# Mutating an antibody Fv against ribosomal protein eL22

The target, large ribosomal subunit protein eL22: MRFFSSSFLPKLSAMAPIKKQVTKGGKKKKQVLKFTLDCTHPVEDGIMDAANFEQFLQERIKVNGKAGNLGGGVVSIERSKSKITVTSEVPFSKRYLKYLTKKYLKKNNLRDWLRVVANTKESYELRYFQINQDEEEEDED

The starting Fv, its heavy (HC) and light (LC) chains each numbered sequentially: VH: QVQLQQPGAELVKPGASVKLSCKASGYTKAVPQTNWVKQRPGQGLEWIGNIYHHNGEIHYNEKFKNKATLTVDTSSSTAYMQLSSLTSDDSAVYYCANITPGNNYWGQGTLVTVSA VL: DIVMTQAAPSVPVTPGESVSISCRSSKSLLNDFGHNRLYWFLQRPGQSPQLLIYRASTRASGVPDRFSGSGSGTAFTLRISRVEAEDVGVYYCLQSLEYPWTFGAGTKLELK

Co-folded model of the target and the binder:
Amino acid sequence: MRFFSSSFLPKLSAMAPIKKQVTKGGKKKKQVLKFTLDCTHPVEDGIMDAANFEQFLQERIKVNGKAGNLGGGVVSIERSKSKITVTSEVPFSKRYLKYLTKKYLKKNNLRDWLRVVANTKESYELRYFQINQDEEEEDED
Amino acid sequence: QVQLQQPGAELVKPGASVKLSCKASGYTKAVPQTNWVKQRPGQGLEWIGNIYHHNGEIHYNEKFKNKATLTVDTSSSTAYMQLSSLTSDDSAVYYCANITPGNNYWGQGTLVTVSA
Amino acid sequence: DIVMTQAAPSVPVTPGESVSISCRSSKSLLNDFGHNRLYWFLQRPGQSPQLLIYRASTRASGVPDRFSGSGSGTAFTLRISRVEAEDVGVYYCLQSLEYPWTFGAGTKLELK
């Protein structure tokens, strides 16, 4: 027989359910991923429009199978001149970003001239193909 | 060796046209834009225009707008410049070049000689 | 059109000396990315132009560090420390901010 006026009962019941729900809430808030796309070379040379690419990403990034709303804000896209930063509070693949970037390049007839190169674990850079370059394509698989 | 290949020389008559080529050797995707540059004997460099290979966008120096015609054949990775209505003032070396930050590829130049 | 001015048509030097070559533009070459759209080329006798410097101050790959570029906006300098015989030729600046792209008239470096 417990009484509702017990001061420790509300605290005890709230703490127990909160711990189990914290696992779900912790996943939603503890995974912040940040990736950058450095488009400086083609943008500065006038062959690519950074704002157009930013809008393409806003329209094409899918969250839970739905594109066009960035998961209601769990993904955000920011652009500073020729650099685009994608920030995600949910699981988000760096390779997915590479895939979308390659699709953009193909849509704009740029795929033959530009490659998507991993600079760091958290970034890509668009580089021109070079005539004398003896290089393999770099993947961050 | 990969480079921009140009014919060494062209001998042409006044009033004729000539089509100069610029081919990326041993490679298919290396040059996103081609610039054309004129140099008369003993004189400086003069930018004629450029063409962007991905969309065919062309920019001319107004001085050459009625003299030069730029094209590109992306299937052969070859850029072209046609010079029309040739006069002795057109006798020069003509370079093709990719000019971008961090990348620099110049052909060896084609000497065009306009002689009766 | 942007006018590029290299006031000195030639500069005589003694091997081992340092030299500076000036280039001025009629308009600021600073773009919206904070980069000066200015190149320096060397054309050695009988050769195609060779890129030395881009964005006013960034040395191209394989260019010796005795070459350096400086300046911003409308005034630019190429410095060559400890000049060598292979540095003989004509130095051109080129702007790529606006079409038409324009070269300076060139500065010839001559050994005494």
């Amino acid at each position: 027989m417990r009484f509702f006026s017990s001061s420790f009962l509300p605290k005890l019941s709230a703490m127990a359910p909160i711990k189990k729900q914290v696992t779900k809430g912790g996943k939603k808030k503890k995974q912040v991923l940040k990736f950058t796309l450095d488009c400086t070379h083609p943008v500065e040379d006038g062959i690519m429009d950074a704002a157009n690419f930013e809008q393409f990403l806003q329209e094409r990034i899918k969250v839970n199978g739905k594109a066009g709303n960035l998961g209601g804000g769990v993904v955000s896209i920011e652009r500073s001149k020729s650099k685009i930063t994608v920030t995600s509070e949910v699981p988000f693949s760096k390779r997915y970003l590479k895939y979308l970037t390659k699709k953009y390049l193909k849509k704009n007839n740029l795929r033959d001239w530009l490659r998507v190169v991993a600079n760091t674990k958290e970034s890509y850079e668009l580089r021109y193909f070079q005539i004398n370059q003896d290089e393999e394509e770099e993947d961050e698989d | 060796q990969v480079q921009l290949q140009q014919p060494g020389a062209e001998l042409v008559k006044p009033g004729a046209s000539v089509k100069l080529s610029c081919k990326a050797s041993g490679y298919t995707k290396a040059v996103p834009q081609t610039n054309w540059v004129k140099q008369r004997p003993g004189q400086g460099l003069e930018w004629i225009g450029n063409i962007y290979h991905h969309n065919g966008e062309i920019h001319y120096n107004e001085k050459f707008k009625n003299k030069a015609t730029l094209t590109v054949d992306t299937s052969s990775s070859t850029a072209y410049m046609q010079l029309s209505s040739l006069t002795s003032d057109d006798s020069a070396v003509y370079y093709c070049a990719n000019i971008t930050p961090g990348n620099n590829y110049w052909g060896q130049g084609t000497l065009v000689t306009v002689s009766a | 059109d942007i006018v590029m001015t290299q006031a000195a048509p030639s500069v005589p030097v003694t091997p081992g000396e340092s030299v500076s070559i000036s280039c001025r533009s009629s308009k600021s070459l600073l773009n919206d990315f904070g980069h000066n759209r200015l190149y320096w080329f060397l054309q050695r006798p009988g050769q195609s132009p060779q890129l030395l410097i881009y964005r006013a101050s960034t040395r191209a790959s394989g260019v010796p560090d005795r070459f350096s570029g400086s300046g911003s906006g409308t005034a630019f300098t190429l410095r060559i420390s400890r000049v060598e015989a292979e540095d003989v030729g004509v130095y051109y600046c080129l702007q790529s901010l606006e079409y038409p792209w324009t070269f300076g008239a060139g500065t010839k470096l001559e050994l005494k």

All structures and outcomes here came from computational prediction, and none was measured in a laboratory.

## Round 1: HC A30T and LC F33D

HC Ala30, in CDR-H1, grazed the target's Trp113, Phe129 and Gln130, while LC Phe33, in CDR-L1, rested against target Val43, Glu44, Lys81 and Ser82. With both replaced, predicted affinity fell sharply.

HC Thr30 met target Phe129. LC Asp33 kept contact with target Lys81 but put a negative charge beside Glu44, which lost its hydrogen bonds to LC Asn31 and His35. Repulsion between the carboxylates was a likely cause, although the mutations were not separated.

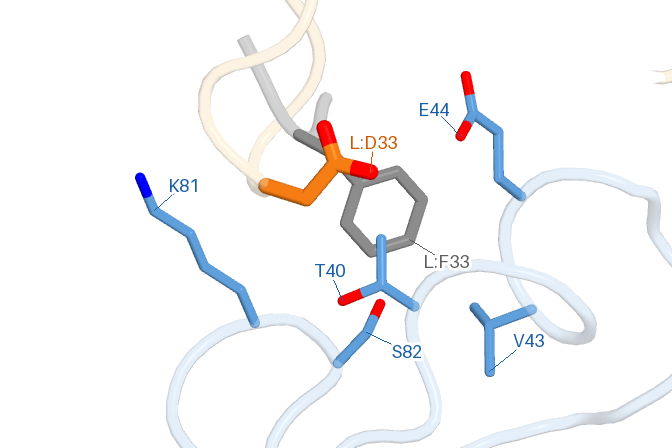
LC F33D near target Val43, Glu44, Lys81 and Ser82, with the old side chain gray, the new one orange and target residues blue. In every panel, a dashed line is a polar contact in that particular model; only those that persist from model to model count as bonds in the text.

## Round 2: HC H54L

HC His54, in CDR-H2, lay against the target's Ile47 and Leu110. The leucine variant ranked worse than the starting design.

HC Leu54 touched target Asn108 instead, and more distant contacts vanished, including those of HC Val2 and Tyr27 with target Ile131. Hydrophobic neighbors might seem to invite leucine, but the flat imidazole apparently fitted them better.

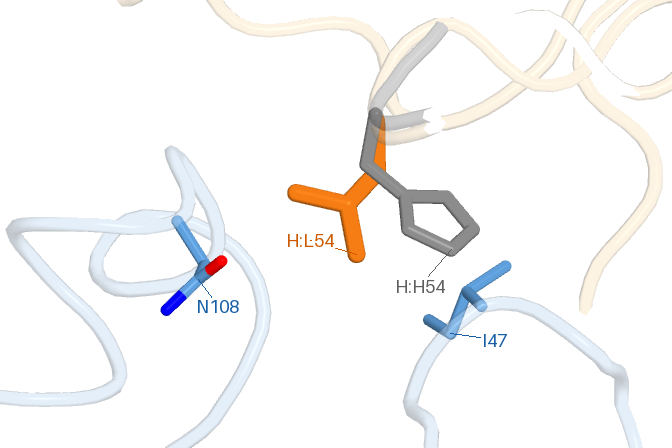
HC H54L with target Ile47 and Asn108, the old binder overlaid on the new pose.

## Round 3: HC Y105K and LC F33H

HC Tyr105, in CDR-H3, only brushed target Ile131, and LC Phe33 again gave up its place against target Val43, Glu44, Lys81 and Ser82. The pair was predicted to diminish binding.

HC Lys105 found no lasting partner. LC His33 hydrogen-bonded to target Ser82 and touched Thr40 and Lys81, but left Val43 and Glu44. Either mutation could have been responsible.

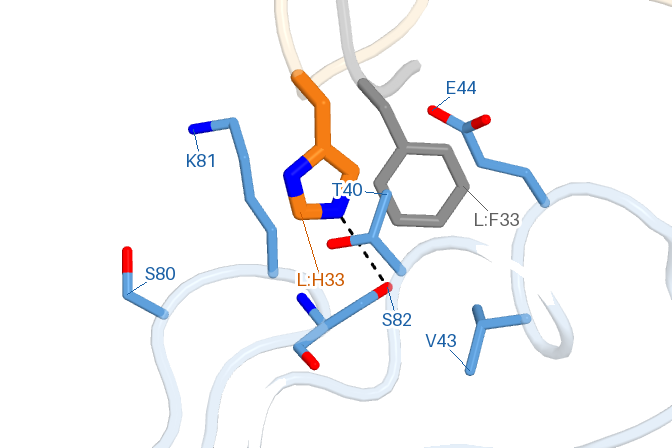
LC F33H among target Thr40, Val43, Glu44, Lys81 and Ser82.

## Round 4: HC A30T and HC H53T

Threonine replaced both HC Ala30, at the edge of target Trp113, and HC His53 in CDR-H2, which leaned on that tryptophan. Predicted affinity was essentially unchanged.

HC Thr53 merely skimmed target Asn109, but the HC Thr30 backbone hydrogen-bonded to target Trp113, and HC Val31 settled against it too. These gains may have offset the lost histidine contact. The starting design remained the best so far.

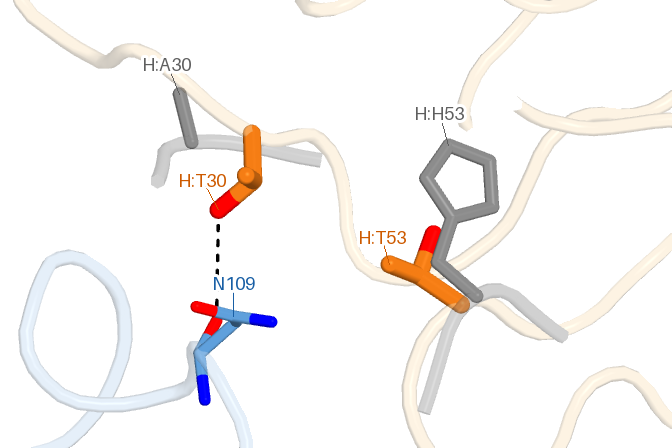
HC A30T and H53T with target Asn109, the old binder overlaid on the new pose.

## Round 5: HC N103S and LC F33H

HC Asn103, in CDR-H3, had faint contact with target Tyr128 and Gln130. Its mutation accompanied another histidine substitution for LC Phe33, the ring beside target Glu44 and Ser82. This variant scored below the starting design.

The pose shifted, HC Ser103 had no steady contact, and LC His33 again hydrogen-bonded to target Ser82 without touching Val43. Two setbacks sharing F33H cast suspicion on the histidine, though it was never tested alone.

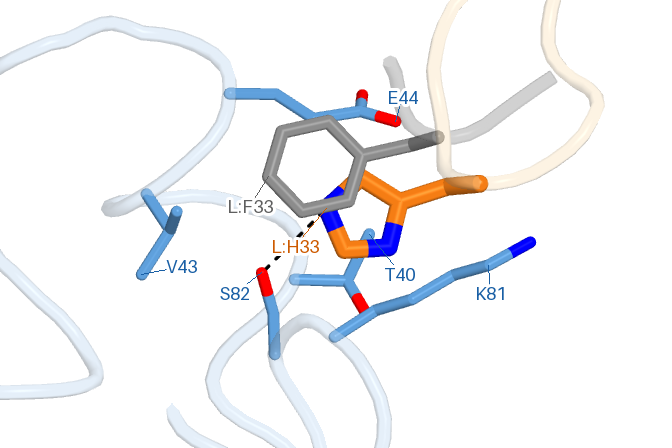
LC F33H with target Thr40, Val43, Glu44, Lys81 and Ser82.

## Round 6: HC Y52E

HC Tyr52, in CDR-H2, hydrogen-bonded to the backbone of target Asp45 and pressed against Ile47. With glutamate there, predicted affinity was much lower.

HC Glu52 hardly reached target Gly46, and new contacts elsewhere, such as HC Gln33 with target Ile47, did not compensate. Losing the ring probably hurt, and an acid near the target's Asp45 may have added to the cost.

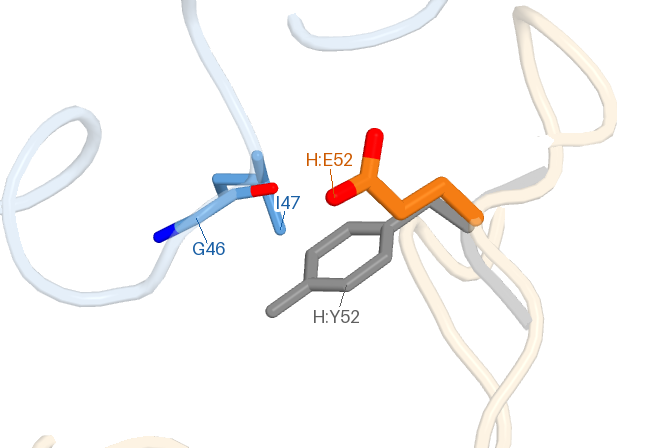
HC Y52E with target Gly46 and Ile47, the old binder overlaid on the new pose.

## Round 7: LC R55Q

LC Arg55, in CDR-L2, formed a salt bridge with target Glu44. The glutamine variant ranked about level with the starting design and was not carried forward.

LC Gln55 hydrogen-bonded to the same glutamate, suggesting that a neutral donor could stand in for the charge here.

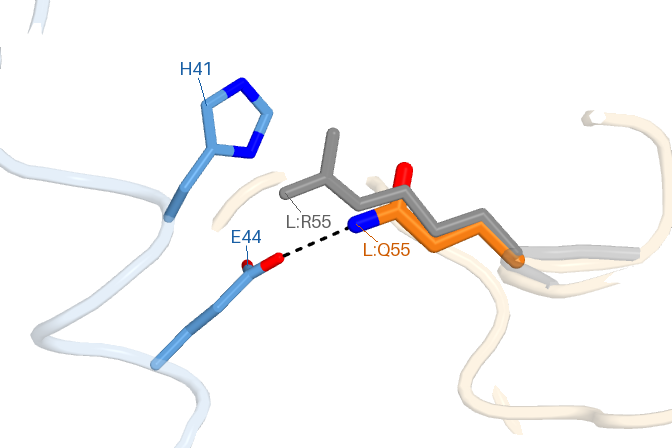
LC R55Q with target His41 and Glu44, the old binder overlaid on the new pose.

## Round 8: HC A30G and LC F33D

Glycine removed the HC Ala30 methyl group near target Trp113, and aspartate replaced the LC Phe33 ring beside target Glu44. The combination ranked far worse than the starting design.

The complex could not be placed reliably, so no new contacts could be read. The resemblance to round 1 pointed toward LC Asp33 and its charge.

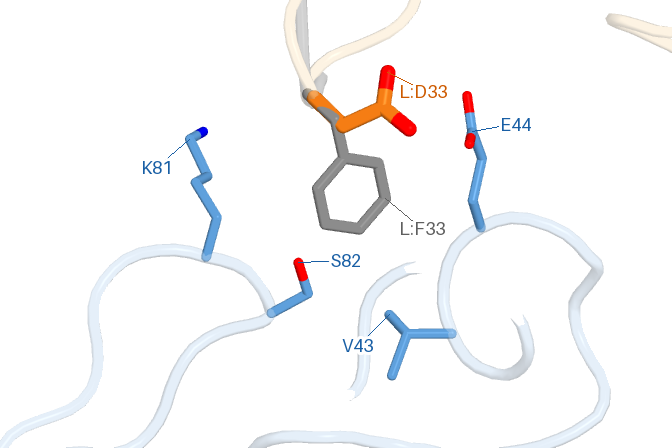
LC F33D with target Val43, Glu44, Lys81 and Ser82, the variant overlaid on the earlier design's pose.

## Round 9: LC F33Y and LC R37W

Both mutations lay in CDR-L1, where LC Phe33 covered target Val43, Glu44, Lys81 and Ser82, and LC Arg37 made salt bridges with target Glu44 and Asp45. Predicted affinity dropped steeply.

Again the pose was too uncertain to interpret. Swapping a cation between two acids for a bulky indole seemed the more disruptive change, but the tyrosine could not be cleared.

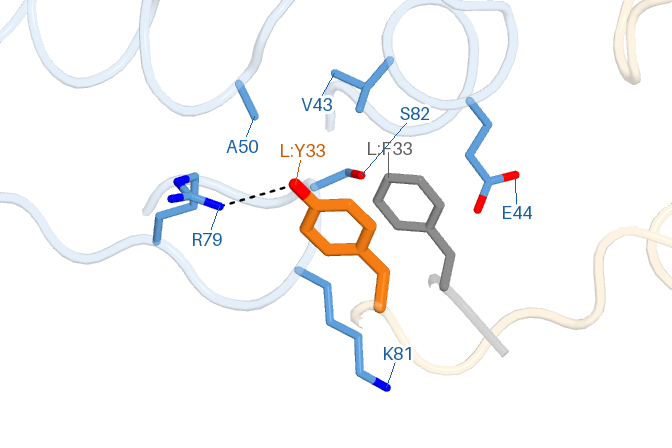
LC F33Y with target Val43, Glu44, Lys81 and Ser82.

## Round 10: HC P101T and HC N103Y

In CDR-H3, HC Pro101 just reached target Asp45, and HC Asn103 skirted target Tyr128 and Gln130. Predicted affinity rose, making this variant the best design so far.

HC Thr101 hydrogen-bonded to target Asp45 through both side chain and backbone, using a hydroxyl and an amide hydrogen that proline lacks. HC Tyr103 nestled against target Trp113, Tyr128 and Phe129 and hydrogen-bonded to the Phe129 backbone. Both marginal positions now complemented their surroundings, and either or both could have supplied the gain.

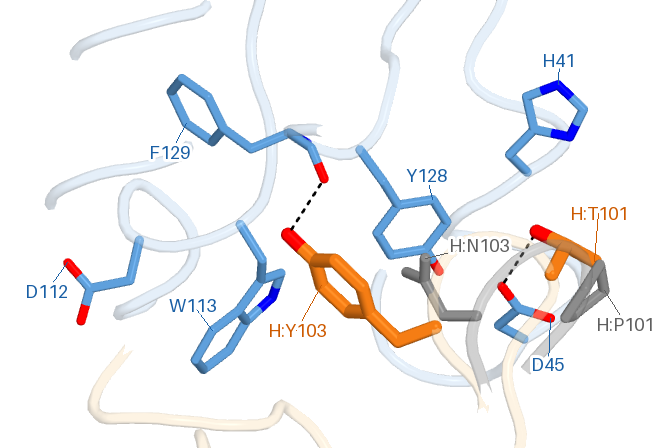
HC P101T and N103Y with target Asp45, Trp113, Tyr128 and Phe129, the old binder overlaid on the new pose.

## Round 11: LC D32Y and LC F33N

LC Asp32, in CDR-L1, made a backbone hydrogen bond to target Lys81, and LC Phe33 now lay against target Thr40, Val43, Glu44, Lys81 and Ser82. Mutating them was predicted to boost binding, and both changes joined the best design so far.

LC Tyr32 rested along target Lys81, while LC Asn33 hydrogen-bonded to target Glu44 and Ser82. Asparagine is close to aspartate in size, but its neutral amide can donate to a carboxylate, which plausibly suited this site. Its contribution was not separated from the tyrosine's.

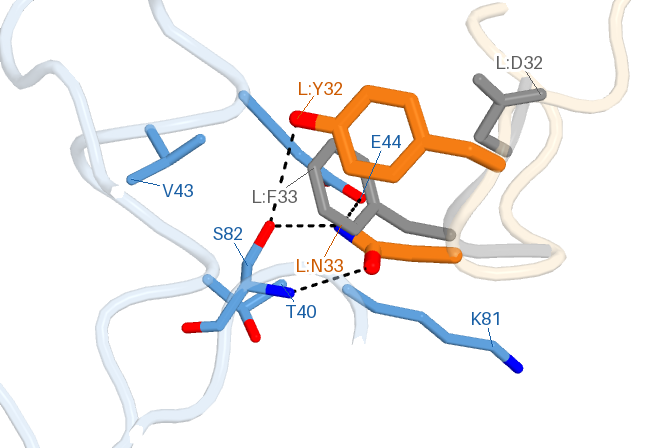
LC D32Y and F33N with target Thr40, Val43, Glu44, Lys81 and Ser82.

## Round 12: HC V31W and LC N33Y

HC Val31, in CDR-H1, lightly touched target Trp113, and LC Asn33 linked target Glu44 and Ser82. With aromatics at both positions, the variant scored below the best design so far.

HC Trp31 gained no firmer contact. LC Tyr33 lay much as the original phenylalanine had, without asparagine's hydrogen bonds, and LC Arg37 lost its bond to the target Glu44 backbone. The thinner polar network was a reasonable, though unisolated, explanation.

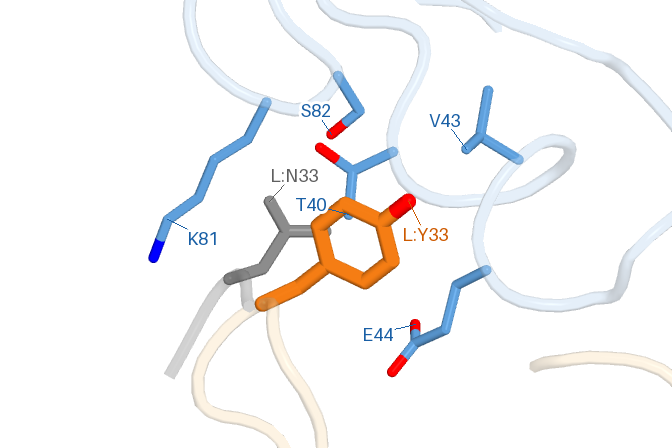
LC N33Y with target Thr40, Val43, Glu44, Lys81 and Ser82.

## Round 13: HC Y52R and HC T101R

HC Tyr52 lay along target Asp45, Gly46 and Ile47, and HC Thr101 hydrogen-bonded to target His41 and Asp45. Arginine at both positions ranked far worse.

No dependable pose emerged. Although the nearby target surface was acidic, these long side chains probably could not reproduce the close fit of a ring and a small hydroxyl.

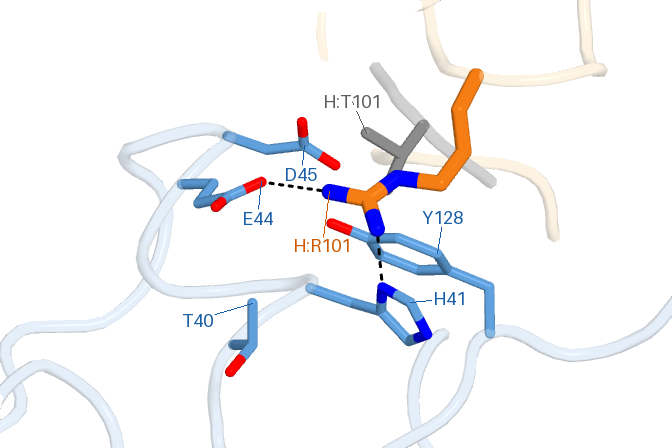
HC T101R with target Thr40, His41, Glu44, Asp45 and Tyr128.

## Round 14: HC A30R and HC Y52A

HC Ala30 by now sat against target Trp113, while HC Tyr52 still covered target Asp45 through Ile47. Predicted affinity for the double mutant was far lower.

HC Arg30 gained a salt bridge to target Asp112, contact with Asn109 and a backbone hydrogen bond to Trp113. However, HC Ala52 made no lasting contact, and HC His54 lost its backbone bond to target Asn109. As in round 6, the missing ring was the likely culprit.

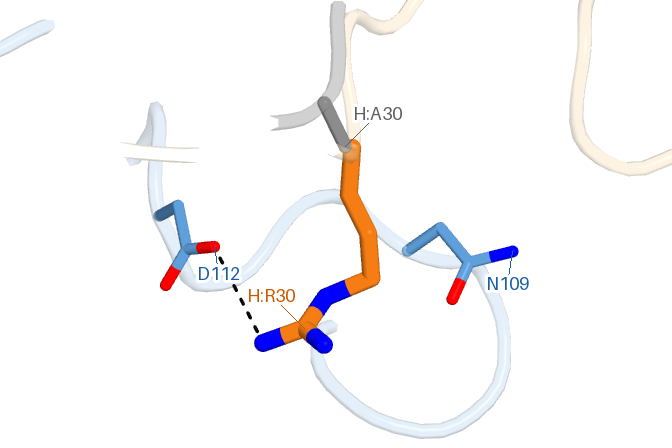
HC A30R with target Asn109 and Asp112, the old binder overlaid on the new pose.

## Round 15: HC A30G

This time HC Ala30, against target Trp113, became glycine with no accompanying mutation. The variant scored above the best design so far and replaced it.

The HC Gly30 backbone hydrogen-bonded to target Trp113. Glycine's flexibility may have eased that approach, but threonine and arginine had also made this bond, so contacts alone did not explain the gain. The result strengthened the case against LC F33D in round 8.

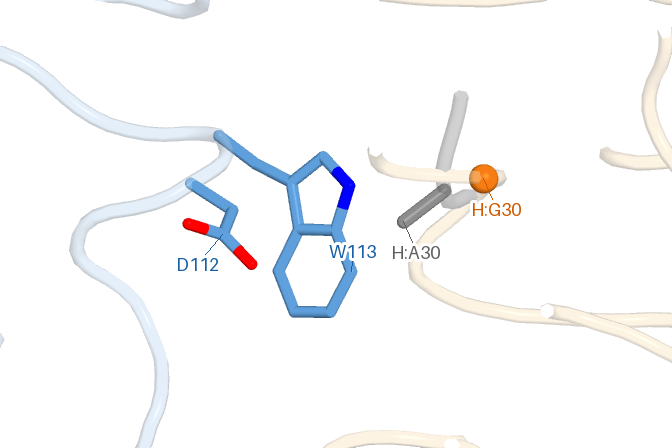
HC A30G with target Asp112 and Trp113.

## Round 16: HC T101S

HC Thr101 hydrogen-bonded to target His41 and Asp45 and also nestled against Asp45. Serine left predicted affinity about where it was, and threonine was retained.

HC Ser101 preserved the hydrogen bonds but not the packing, suggesting that threonine's methyl group contributed little.

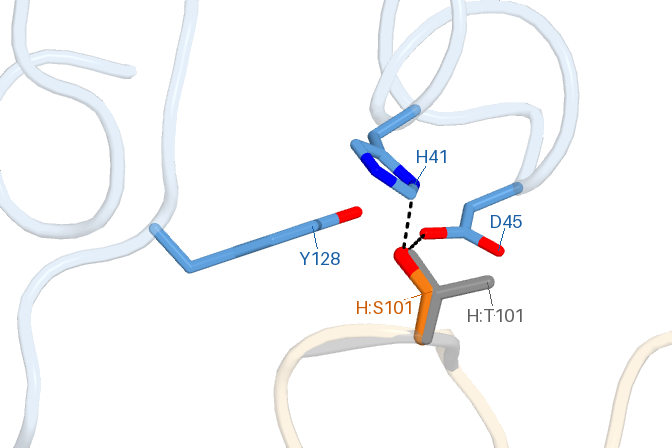
HC T101S with target His41, Asp45 and Tyr128.

## Round 17: HC Y52F

Phenylalanine removed the hydroxyl of HC Tyr52, which lay along target Asp45 through Ile47 and hydrogen-bonded to the Asp45 backbone. The variant ranked about the same, so tyrosine stayed.

HC Phe52 still covered target Gly46 and Ile47, and LC Arg37 gained a salt bridge to target Asp45. Set beside the glutamate, arginine and alanine variants, this implied that the ring mattered more than the hydroxyl.

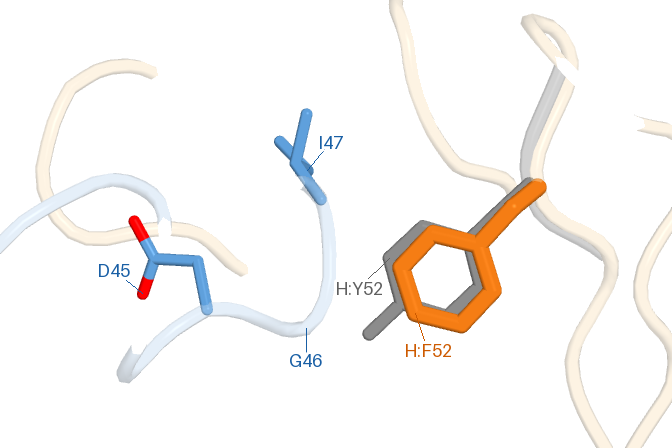
HC Y52F with target Asp45, Gly46 and Ile47.

## The resulting design

The best design overall came from round 15 and carried HC A30G, P101T and N103Y with LC D32Y and F33N. It ranked far better than the start, with a confidently predicted interface.

Its sequence: VH: QVQLQQPGAELVKPGASVKLSCKASGYTKGVPQTNWVKQRPGQGLEWIGNIYHHNGEIHYNEKFKNKATLTVDTSSSTAYMQLSSLTSDDSAVYYCANITTGYNYWGQGTLVTVSA VL: DIVMTQAAPSVPVTPGESVSISCRSSKSLLNYNGHNRLYWFLQRPGQSPQLLIYRASTRASGVPDRFSGSGSGTAFTLRISRVEAEDVGVYYCLQSLEYPWTFGAGTKLELK

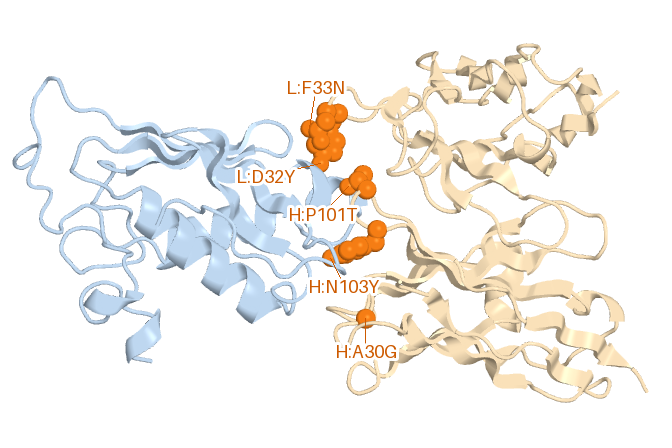
The final complex, with the target pale blue, the binder pale orange and side chains that differ from the start as orange spheres.

## What eL22 wants from a binder

The predictions favored hydrogen-bond donors around the target's helical Glu44 and Asp45. LC Asn31, Asn33, His35, Arg37 and Arg55 surrounded Glu44, with glutamine an adequate substitute at LC 55. A small hydroxyl side chain at HC 101, threonine or serine, suited target His41 and Asp45.

Nearby, the predictions favored flat rings: tyrosine or phenylalanine at HC 52 over target Gly46 and Ile47, and histidine at HC 54 by target Ile47 and Leu110. Tyrosines at HC 103, against target Trp113 and Tyr128, and at LC 32, along target Lys81, each arrived in a favorable pair. Glycine at HC 30, beside target Trp113, helped on its own.

The clearest things to avoid were an acid at LC 33 and loss of the HC 52 ring. Leucine at HC 54 also lowered predicted affinity, as did paired mutations that included histidine or tyrosine at LC 33, tryptophan at LC 37 or arginine at HC 101.